# A nanobody against an ArsR-type helix-turn-helix protein

The target was an HTH ArsR-type domain-containing protein from Actinomycetota. The site comprised two neighbouring helices and the loop between them, an alanine-rich surface with polar side chains at its edges.

Target sequence: MDRASARIFDALGDPVRRSILELLRAGEQPAGAIVAAVQAITPISQPAVSQHLKVLREAGLLSARAEGTRRIYTLDTTGTRTAQDWLAWLLDPLAPFAQPLDALATEVARGKRERRGERSDDRDVRPA

Starting nanobody: EVQLVESGGGLVQAGGSLRLSCVASGIDLSKTLMAWYRQPPGNERDWVATIYKKNTGYADSVKGRFTVSRDNAKNTLYLQMNSLEPEDTATYYCWDLKNNIWGQGTLVTVSS

Folding the sequences together gives this model.
Amino acid sequence: MDRASARIFDALGDPVRRSILELLRAGEQPAGAIVAAVQAITPISQPAVSQHLKVLREAGLLSARAEGTRRIYTLDTTGTRTAQDWLAWLLDPLAPFAQPLDALATEVARGKRERRGERSDDRDVRPA
Amino acid sequence: EVQLVESGGGLVQAGGSLRLSCVASGIDLSKTLMAWYRQPPGNERDWVATIYKKNTGYADSVKGRFTVSRDNAKNTLYLQMNSLEPEDTATYYCWDLKNNIWGQGTLVTVSS
Repeated sequence: MDRASARIFDALGDPVRRSILELLRAGEQPAGAIVAAVQAITPISQPAVSQHLKVLREAGLLSARAEGTRRIYTLDTTGTRTAQDWLAWLLDPLAPFAQPLDALATEVARGKRERRGERSDDRDVRPA
Repeated sequence: EVQLVESGGGLVQAGGSLRLSCVASGIDLSKTLMAWYRQPPGNERDWVATIYKKNTGYADSVKGRFTVSRDNAKNTLYLQMNSLEPEDTATYYCWDLKNNIWGQGTLVTVSS
């Protein structure tokens, strides 16, 4: 599992974060709607809800935009499609392994330049 | 089976008031996170108000004018809408978050 997929599944592992994503099934939501819904069912502070929103945004599961004095959140299908693709790959033993270029591009974008520990094995994902 | 039925919509002059009702069956509203949403003509659904037990929340555009409440004996959710403006024209829906169930909506038209 590459780092992007691992981050997505880590984000999905929390019940509060899953509840936030379920709320966004109704379409885009202002921060007020998300805080109201989460606090109504869970004894959690507003800063903690904001931290959950940050984790989800950084995982590519939602995006945010400013609209006047409001912050509007929307589902970001990039993260959910990545998770879906990984699960589909897991269920199909004939599916090819994740491409090294995709995994490398993800690591570079996330700051792989700080550490260059990745070495390719000589073995090809699709052995001939 | 969960069902939600909205009513109470209609034509009203700007500055007027309406009370919307959402009758629920198959769930106990006293234990359910519910919300009111509205869909203006040609636009996406937009959040109006949320209620769970004693906790309520409102969109800034309706705060102070709209009040969400619940009658547990009738298993009915209400939206009291005061000081209505033409911009409040929309189809209003109640929504059960947990089951992702929407009512069919009730149209509110506010004329200037």

Numbering runs sequentially along each chain, not by an antibody scheme. All structures and outcomes here came from computational prediction, and none was measured at the bench.

At the start, the nanobody's CDR3 lay against target Leu23, Arg25 and Ala26 on the first helix, while CDR1 and CDR2 covered Ala37, Ala40 and Ile41 on the second. Framework residues Tyr37 and Trp47 spanned the stretch between. In each round, a script made swaps in the parent sequence, meaning the best design so far.

## The two helices

Round 1 combined Tyr52→Phe in CDR2 with Leu97→Gln in CDR3. The tyrosine had rested on target Ala40 and Ile41, the leucine on Leu23. The pair was predicted to bind about as well as the parent sequence and was not kept. Phe52 held the same contacts, while Gln97 traded Leu23 for a hydrogen bond to target Glu22, perhaps an even exchange.

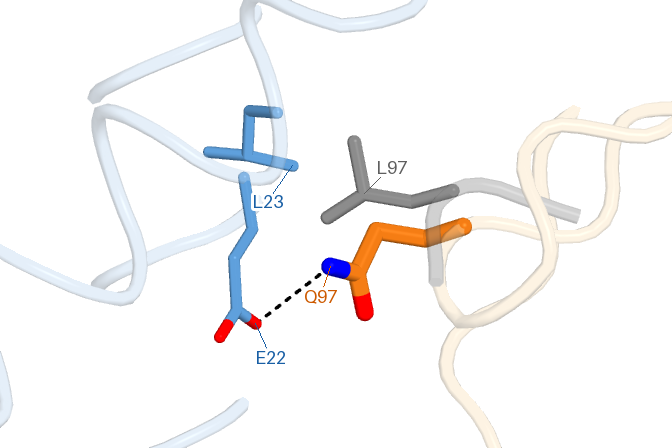
Leu97→Gln near target Glu22 and Leu23, with the old binder laid onto the new pose, the old side chain gray, the new one orange and target residues blue. Only one of the repeated predictions is pictured each time, with dashes for its possible hydrogen bonds; some don't hold up in repeat predictions, and the text doesn't count them.

Round 2 made Thr50→Ile in CDR2, where threonine had only grazed target Ala36 and Ala37. This design was predicted to bind far better and became the parent sequence. Ile50 settled against Ala33, Ala36 and Ala37, although binder Trp95 lost target Leu23 and binder Asn100 lost Arg25. Alanines leave a low, nonpolar surface on a helix, which the larger hydrocarbon side chain probably covered more fully.

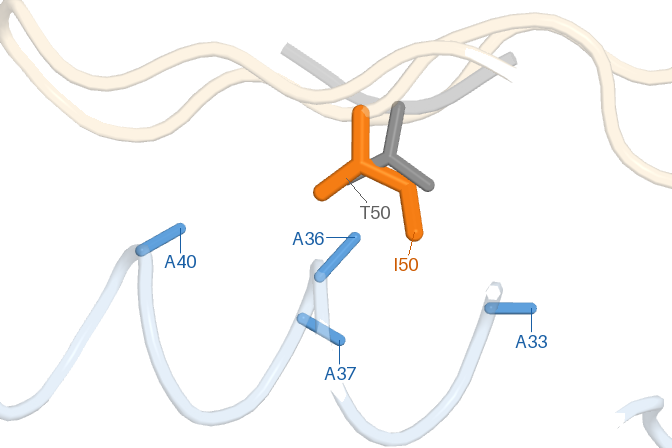
Thr50→Ile with target Ala33, Ala36, Ala37 and Ala40.

Round 3 paired Trp95→Arg and Leu97→Phe in CDR3, replacing residues that touched target Ala26 and Leu23, respectively. Predicted binding was worse, and both swaps were dropped. Phe97 still met Leu23, but Arg95 only brushed Gln29, while binder Leu33 and Tyr37 lost their packing against target Ile41 and Gln29. A charge may have been unwelcome at 95, though neither swap was isolated.

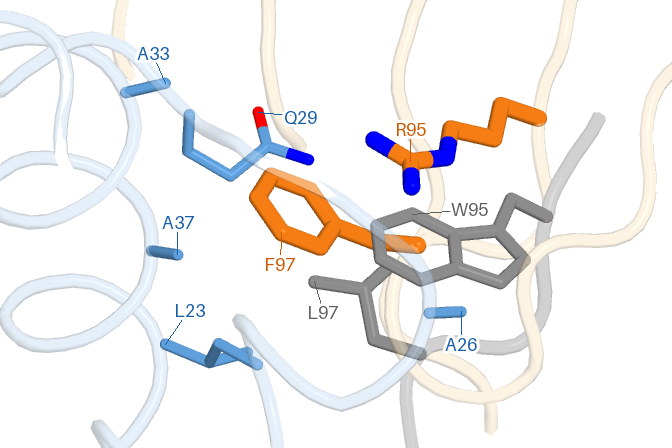
Trp95→Arg and Leu97→Phe with target Leu23, Ala26, Gln29, Ala33 and Ala37.

Round 4 changed the tryptophan over target Ala26 by itself, with Trp95→Tyr. The variant was predicted to bind far worse. Tyrosine hardly reached Ala26, and binder Leu33, Tyr37 and Trp47 lost packing against target Ile41, Gln29 and Pro30. Its hydroxyl may have suited this nonpolar spot poorly and disturbed how the nanobody sat.

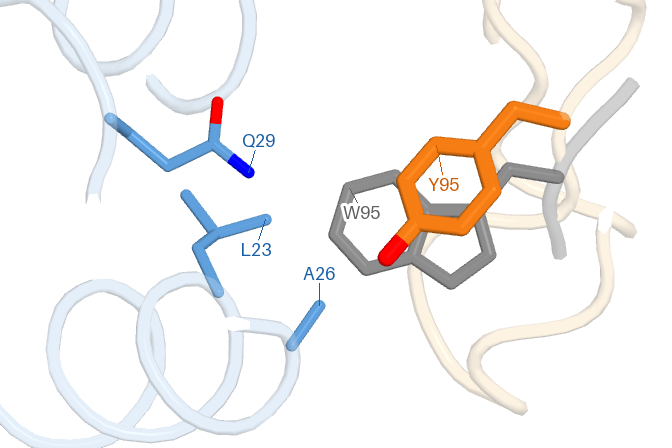
Trp95→Tyr beside target Leu23, Ala26 and Gln29.

## The Ile41 end and the Glu22 edge

In round 5, Tyr52→Val removed the CDR2 ring that lay across target Ala40 and Ile41. Binding was predicted to be far worse. The nanobody could not be placed reliably, so there were no contacts to interpret, but a short, branched side chain plausibly could not cover what the ring had.

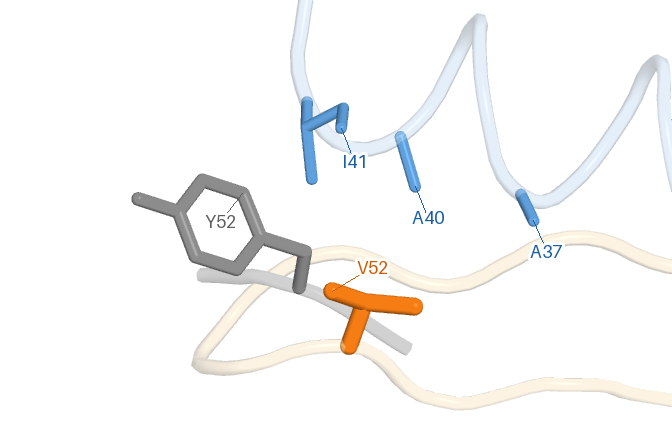
Tyr52→Val with target Ala37, Ala40 and Ile41.

Round 6 tried Tyr52→Phe alone, taking only the hydroxyl from the ring on target Ala40 and Ile41. Predicted binding was essentially unchanged, and tyrosine stayed. Phenylalanine kept both contacts, suggesting that the ring did the work and the hydroxyl added little.

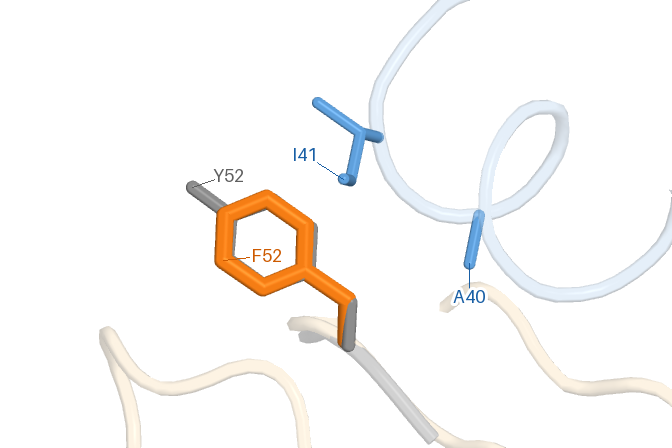
Tyr52→Phe beside target Ala40 and Ile41.

Round 7 introduced Leu97→Arg at the CDR3 contact with target Leu23. It was predicted to bind worse. Yet Arg97 lay against both Glu22 and Leu23 and formed a salt bridge with the glutamate, while binder Leu33, Trp95 and Asn100 gained packing. The contacts did not explain the result, though an exposed salt bridge often fails to repay the cost of stripping water from its charges.

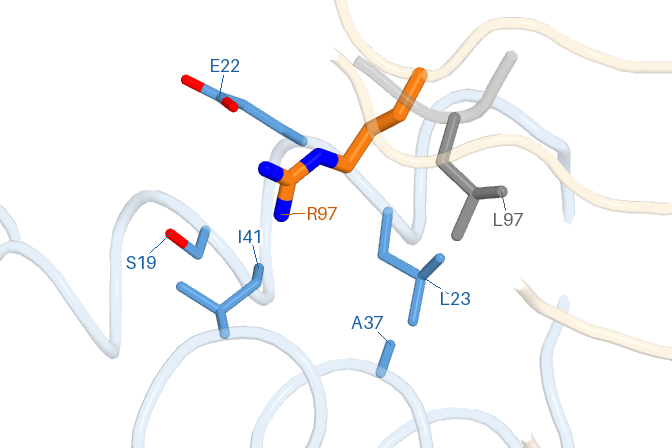
Leu97→Arg with target Ser19, Glu22, Leu23, Ala37 and Ile41.

Round 8 enlarged the ring over target Ala40 and Ile41 with Tyr52→Trp. The design was predicted to bind far worse. Trp52 reached both residues, but binder Leu33 came away from target Ile41, and Trp47 from Pro30. The double ring may have been too bulky to let the rest of the interface close.

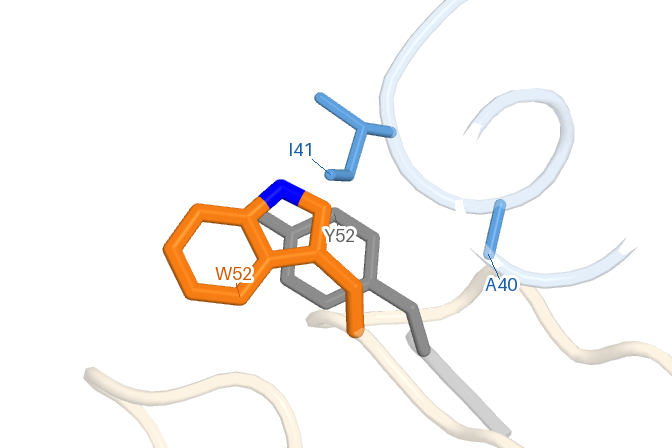
Tyr52→Trp beside target Ala40 and Ile41.

## The alanine patch and the Arg25 edge

Round 9 shortened the side chain covering target Ala33, Ala36 and Ala37 by one carbon, with Ile50→Val. Predicted binding became far worse. Valine retained Ala36 and Ala37 but not Ala33. Since valine is close to threonine in shape, position 50 seemed to need sufficient bulk as well as nonpolar character.

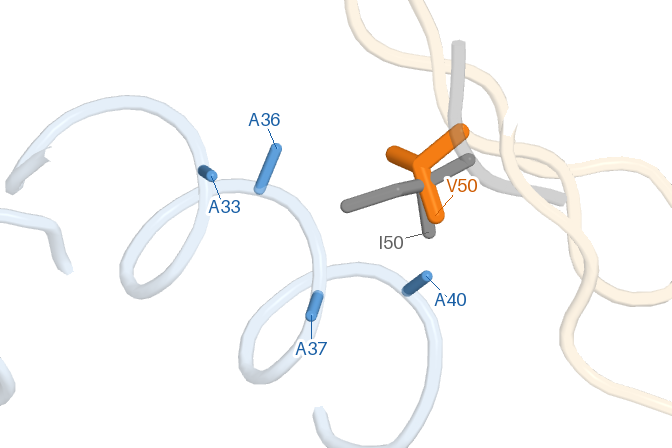
Ile50→Val with target Ala33, Ala36, Ala37 and Ala40.

Round 10 joined Tyr52→Leu, at target Ala40 and Ile41, to Asn100→Met, at a CDR3 position then touching Ala26. Together they were predicted to bind far worse. Leu52 preserved the ring's contacts, Met100 leaned on Arg25 instead, and binder Leu33 gained target Ala37. Nothing in those contacts showed which swap was responsible.

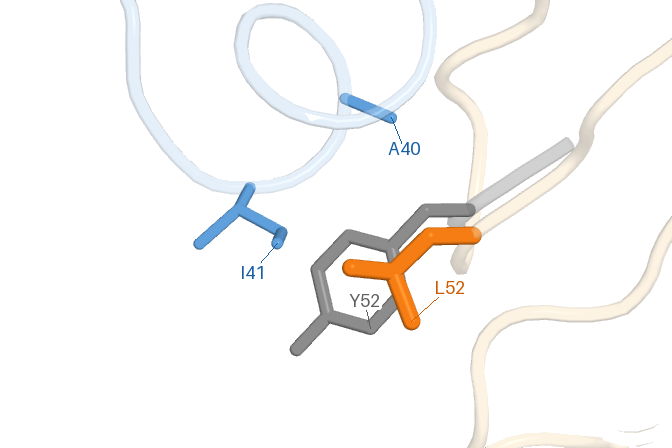
Tyr52→Leu beside target Ala40 and Ile41.

Round 11 isolated Asn100→Met, again replacing the asparagine on target Ala26. This too was predicted to bind far worse, so the previous round said little about leucine at 52. Met100 touched Arg25 and Ala26, and binder Leu33 and Trp95 gained target Ala37 and Leu23. The added packing left the decline unexplained; perhaps the small, polar asparagine supported the shape of CDR3.

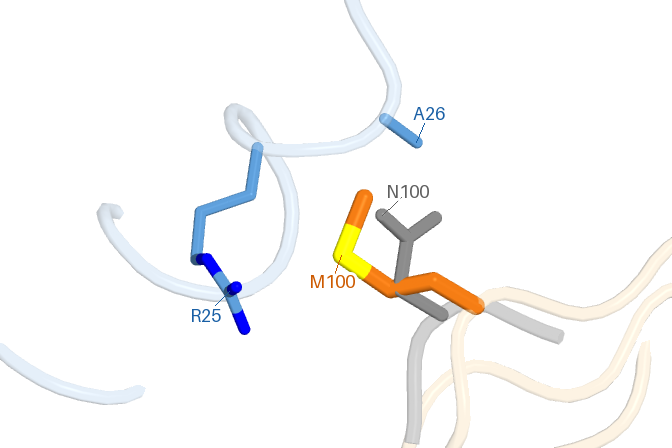
Asn100→Met with target Arg25 and Ala26.

## The rim around Ala40

Round 12 made Asn55→Arg and Leu97→Arg. In CDR2, Asn55 had sat against target Ala40 and hydrogen-bonded to its backbone, while Leu97 touched Leu23. The variant was predicted to bind far worse, and no dependable arrangement of the complex emerged. Arg97 had already been unfavourable alone, and losing the backbone hydrogen bond may have added to the cost.

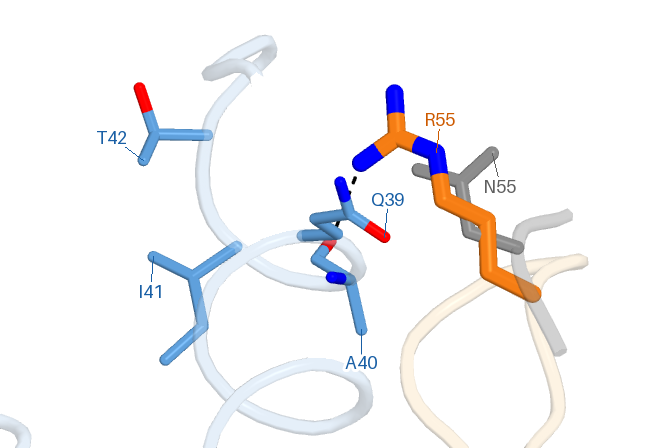
Asn55→Arg with target Gln39, Ala40, Ile41 and Thr42.

In round 13, Gly57→Phe put a ring on a CDR2 position that had scarcely met target Ala36. Predicted binding stayed about the same, and glycine was retained. Phe57 spread over Ala36, Gln39 and Ala40, but binder Asn55 lost its packing on Ala40, so the gain and loss may have cancelled.

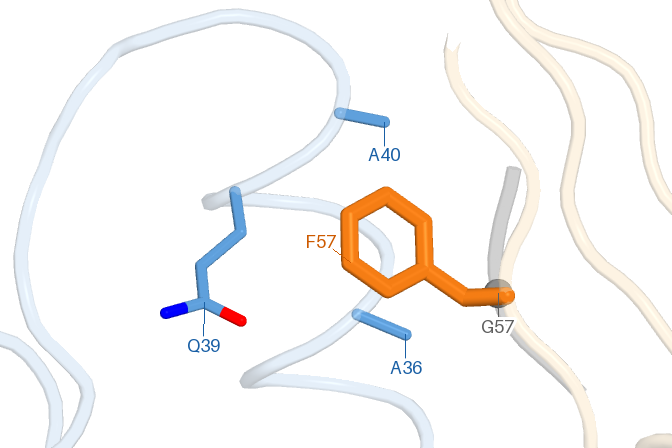
Gly57→Phe beside target Ala36, Gln39 and Ala40.

## The nonpolar face from Leu23 to Ile41

Round 14 returned to the tryptophan on target Ala26 with Trp95→Ile. It was predicted to bind about as well as the parent sequence, which stood unchanged. Ile95 made no consistent target contact, and binder Leu33 and Ile50 lost target Ile41 and Ala36. Those losses did not explain the tolerance, but comparison with tyrosine and arginine suggested that nonpolar character mattered more here than touching Ala26.

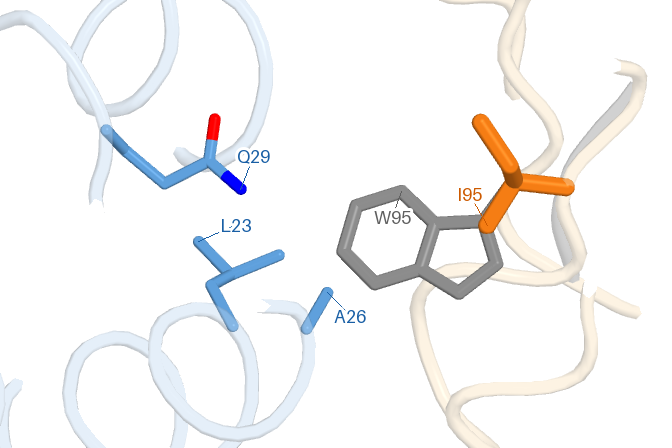
Trp95→Ile with target Leu23, Ala26 and Gln29.

Round 15 combined Leu33→Trp in CDR1 with Tyr52→Trp. Both old residues had touched target Ile41, and the tyrosine also met Ala40. The prediction was for far worse binding, without a trustworthy placement of the nanobody. Crowding around Ile41 was plausible, but Trp52 alone had been similarly costly, leaving the effect of Trp33 unknown.

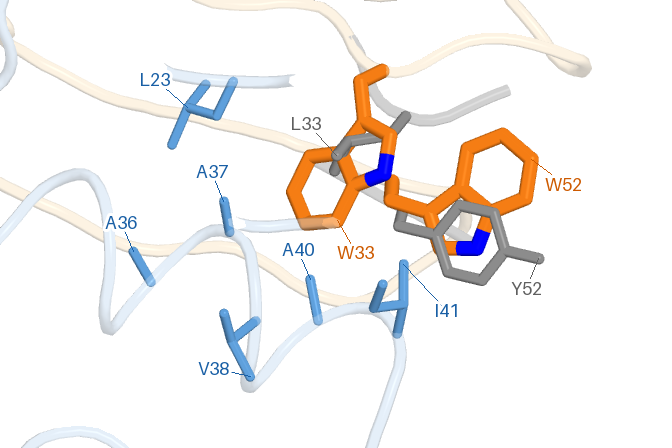
Leu33→Trp and Tyr52→Trp with target Leu23, Ala36, Ala37, Val38, Ala40 and Ile41.

Round 16 tested Tyr52→Ile at the same contact with target Ala40 and Ile41. This design was also predicted to bind far worse, and its position on the target was uncertain. As with valine, hydrophobicity apparently could not substitute for the reach and flat shape of a single ring.

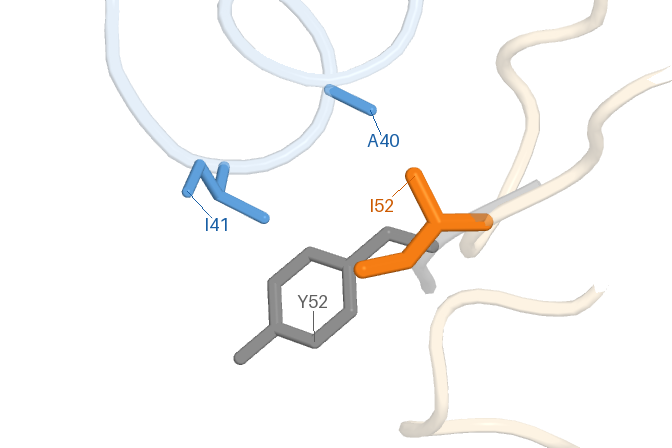
Tyr52→Ile beside target Ala40 and Ile41.

Round 17 brought Leu29→Ile in CDR1 together with Ile50→Leu. Binder Leu29 had no persistent target contact, whereas Ile50 covered target Ala33, Ala36 and Ala37. The pair was predicted to bind better, and both swaps entered the parent sequence. Ile29 likewise lacked a steady contact, and Leu50 kept Ala36 and Ala37, so touching Ala33 was evidently dispensable. Binder Leu33 gained target Ala37, Trp95 regained Leu23, and Leu97 shifted from Leu23 to Glu22. Leucine may have seated the same bulk more comfortably, but an indirect effect of Ile29 could not be excluded.

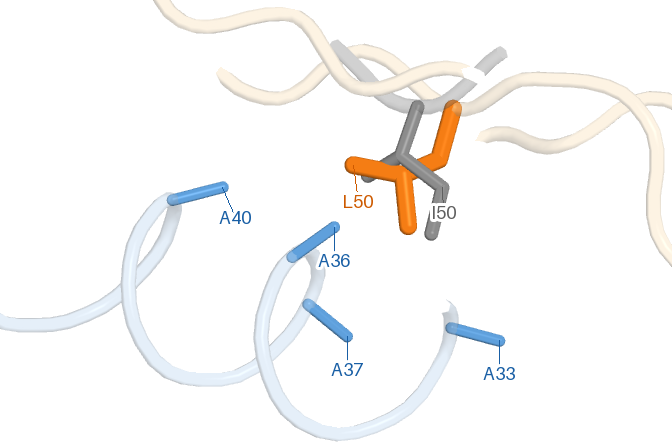
Ile50→Leu with target Ala33, Ala36, Ala37 and Ala40.

Round 18 made Leu97→Met, where the leucine now rested on target Glu22. The variant was predicted to bind better and was carried forward. Met97 reached both Glu22 and Leu23, while binder Trp47 lost target Gly32. Flexible, unbranched methionine probably spanned the two residues as arginine had, without the cost of partly burying a charge.

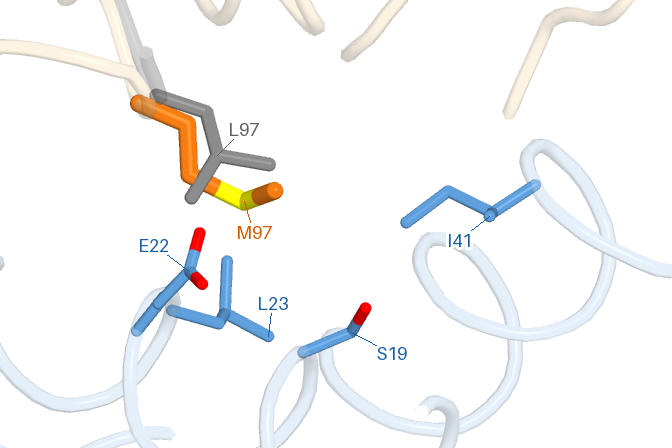
Leu97→Met with target Ser19, Glu22, Leu23 and Ile41.

## The whole interface

The best design overall came from round 18: EVQLVESGGGLVQAGGSLRLSCVASGIDISKTLMAWYRQPPGNERDWVALIYKKNTGYADSVKGRFTVSRDNAKNTLYLQMNSLEPEDTATYYCWDMKNNIWGQGTLVTVSS

It differed from the start by Leu29→Ile, Thr50→Leu and Leu97→Met and was predicted to bind far better, with a confidently modelled interface.

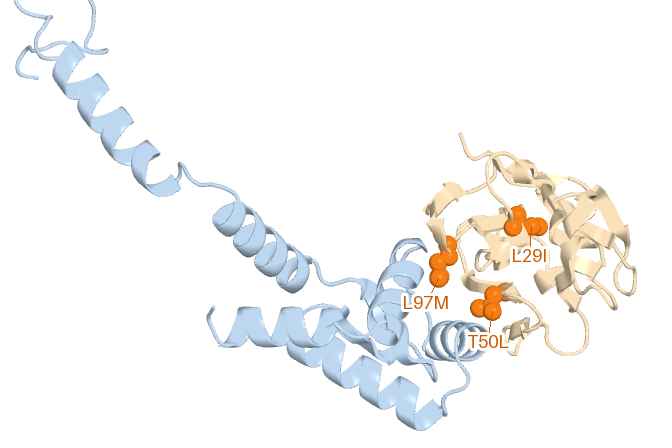
The whole final complex, with the target pale blue, the binder pale orange and side chains that differ from the start as orange spheres.

The predictions favoured nonpolar side chains closely matched in size to this surface. Binder position 50 did best with leucine or isoleucine over target Ala36 and Ala37. Position 52 called for a single aromatic ring, tyrosine or phenylalanine, on Ala40 and Ile41. Methionine suited position 97 across Glu22 and Leu23, and position 95 accepted tryptophan or isoleucine.

Around these, the final model kept binder Leu33 on target Ala37 and Ile41, Asn55 hydrogen-bonded to the Ala40 backbone, and Asn100 against Arg25. The framework, never varied, contributed Tyr37 hydrogen-bonded to target Gln29, Trp47 on Ala33 and Ala36, Trp102 on Ala26, and a salt bridge from Asp46 to target Arg70.

The predictions argued against threonine or valine at 50, against valine, isoleucine or tryptophan at 52, and against tyrosine at 95, arginine at 97 and methionine at 100. Extra contacts alone, even a salt bridge, were an unreliable guide to better predicted binding.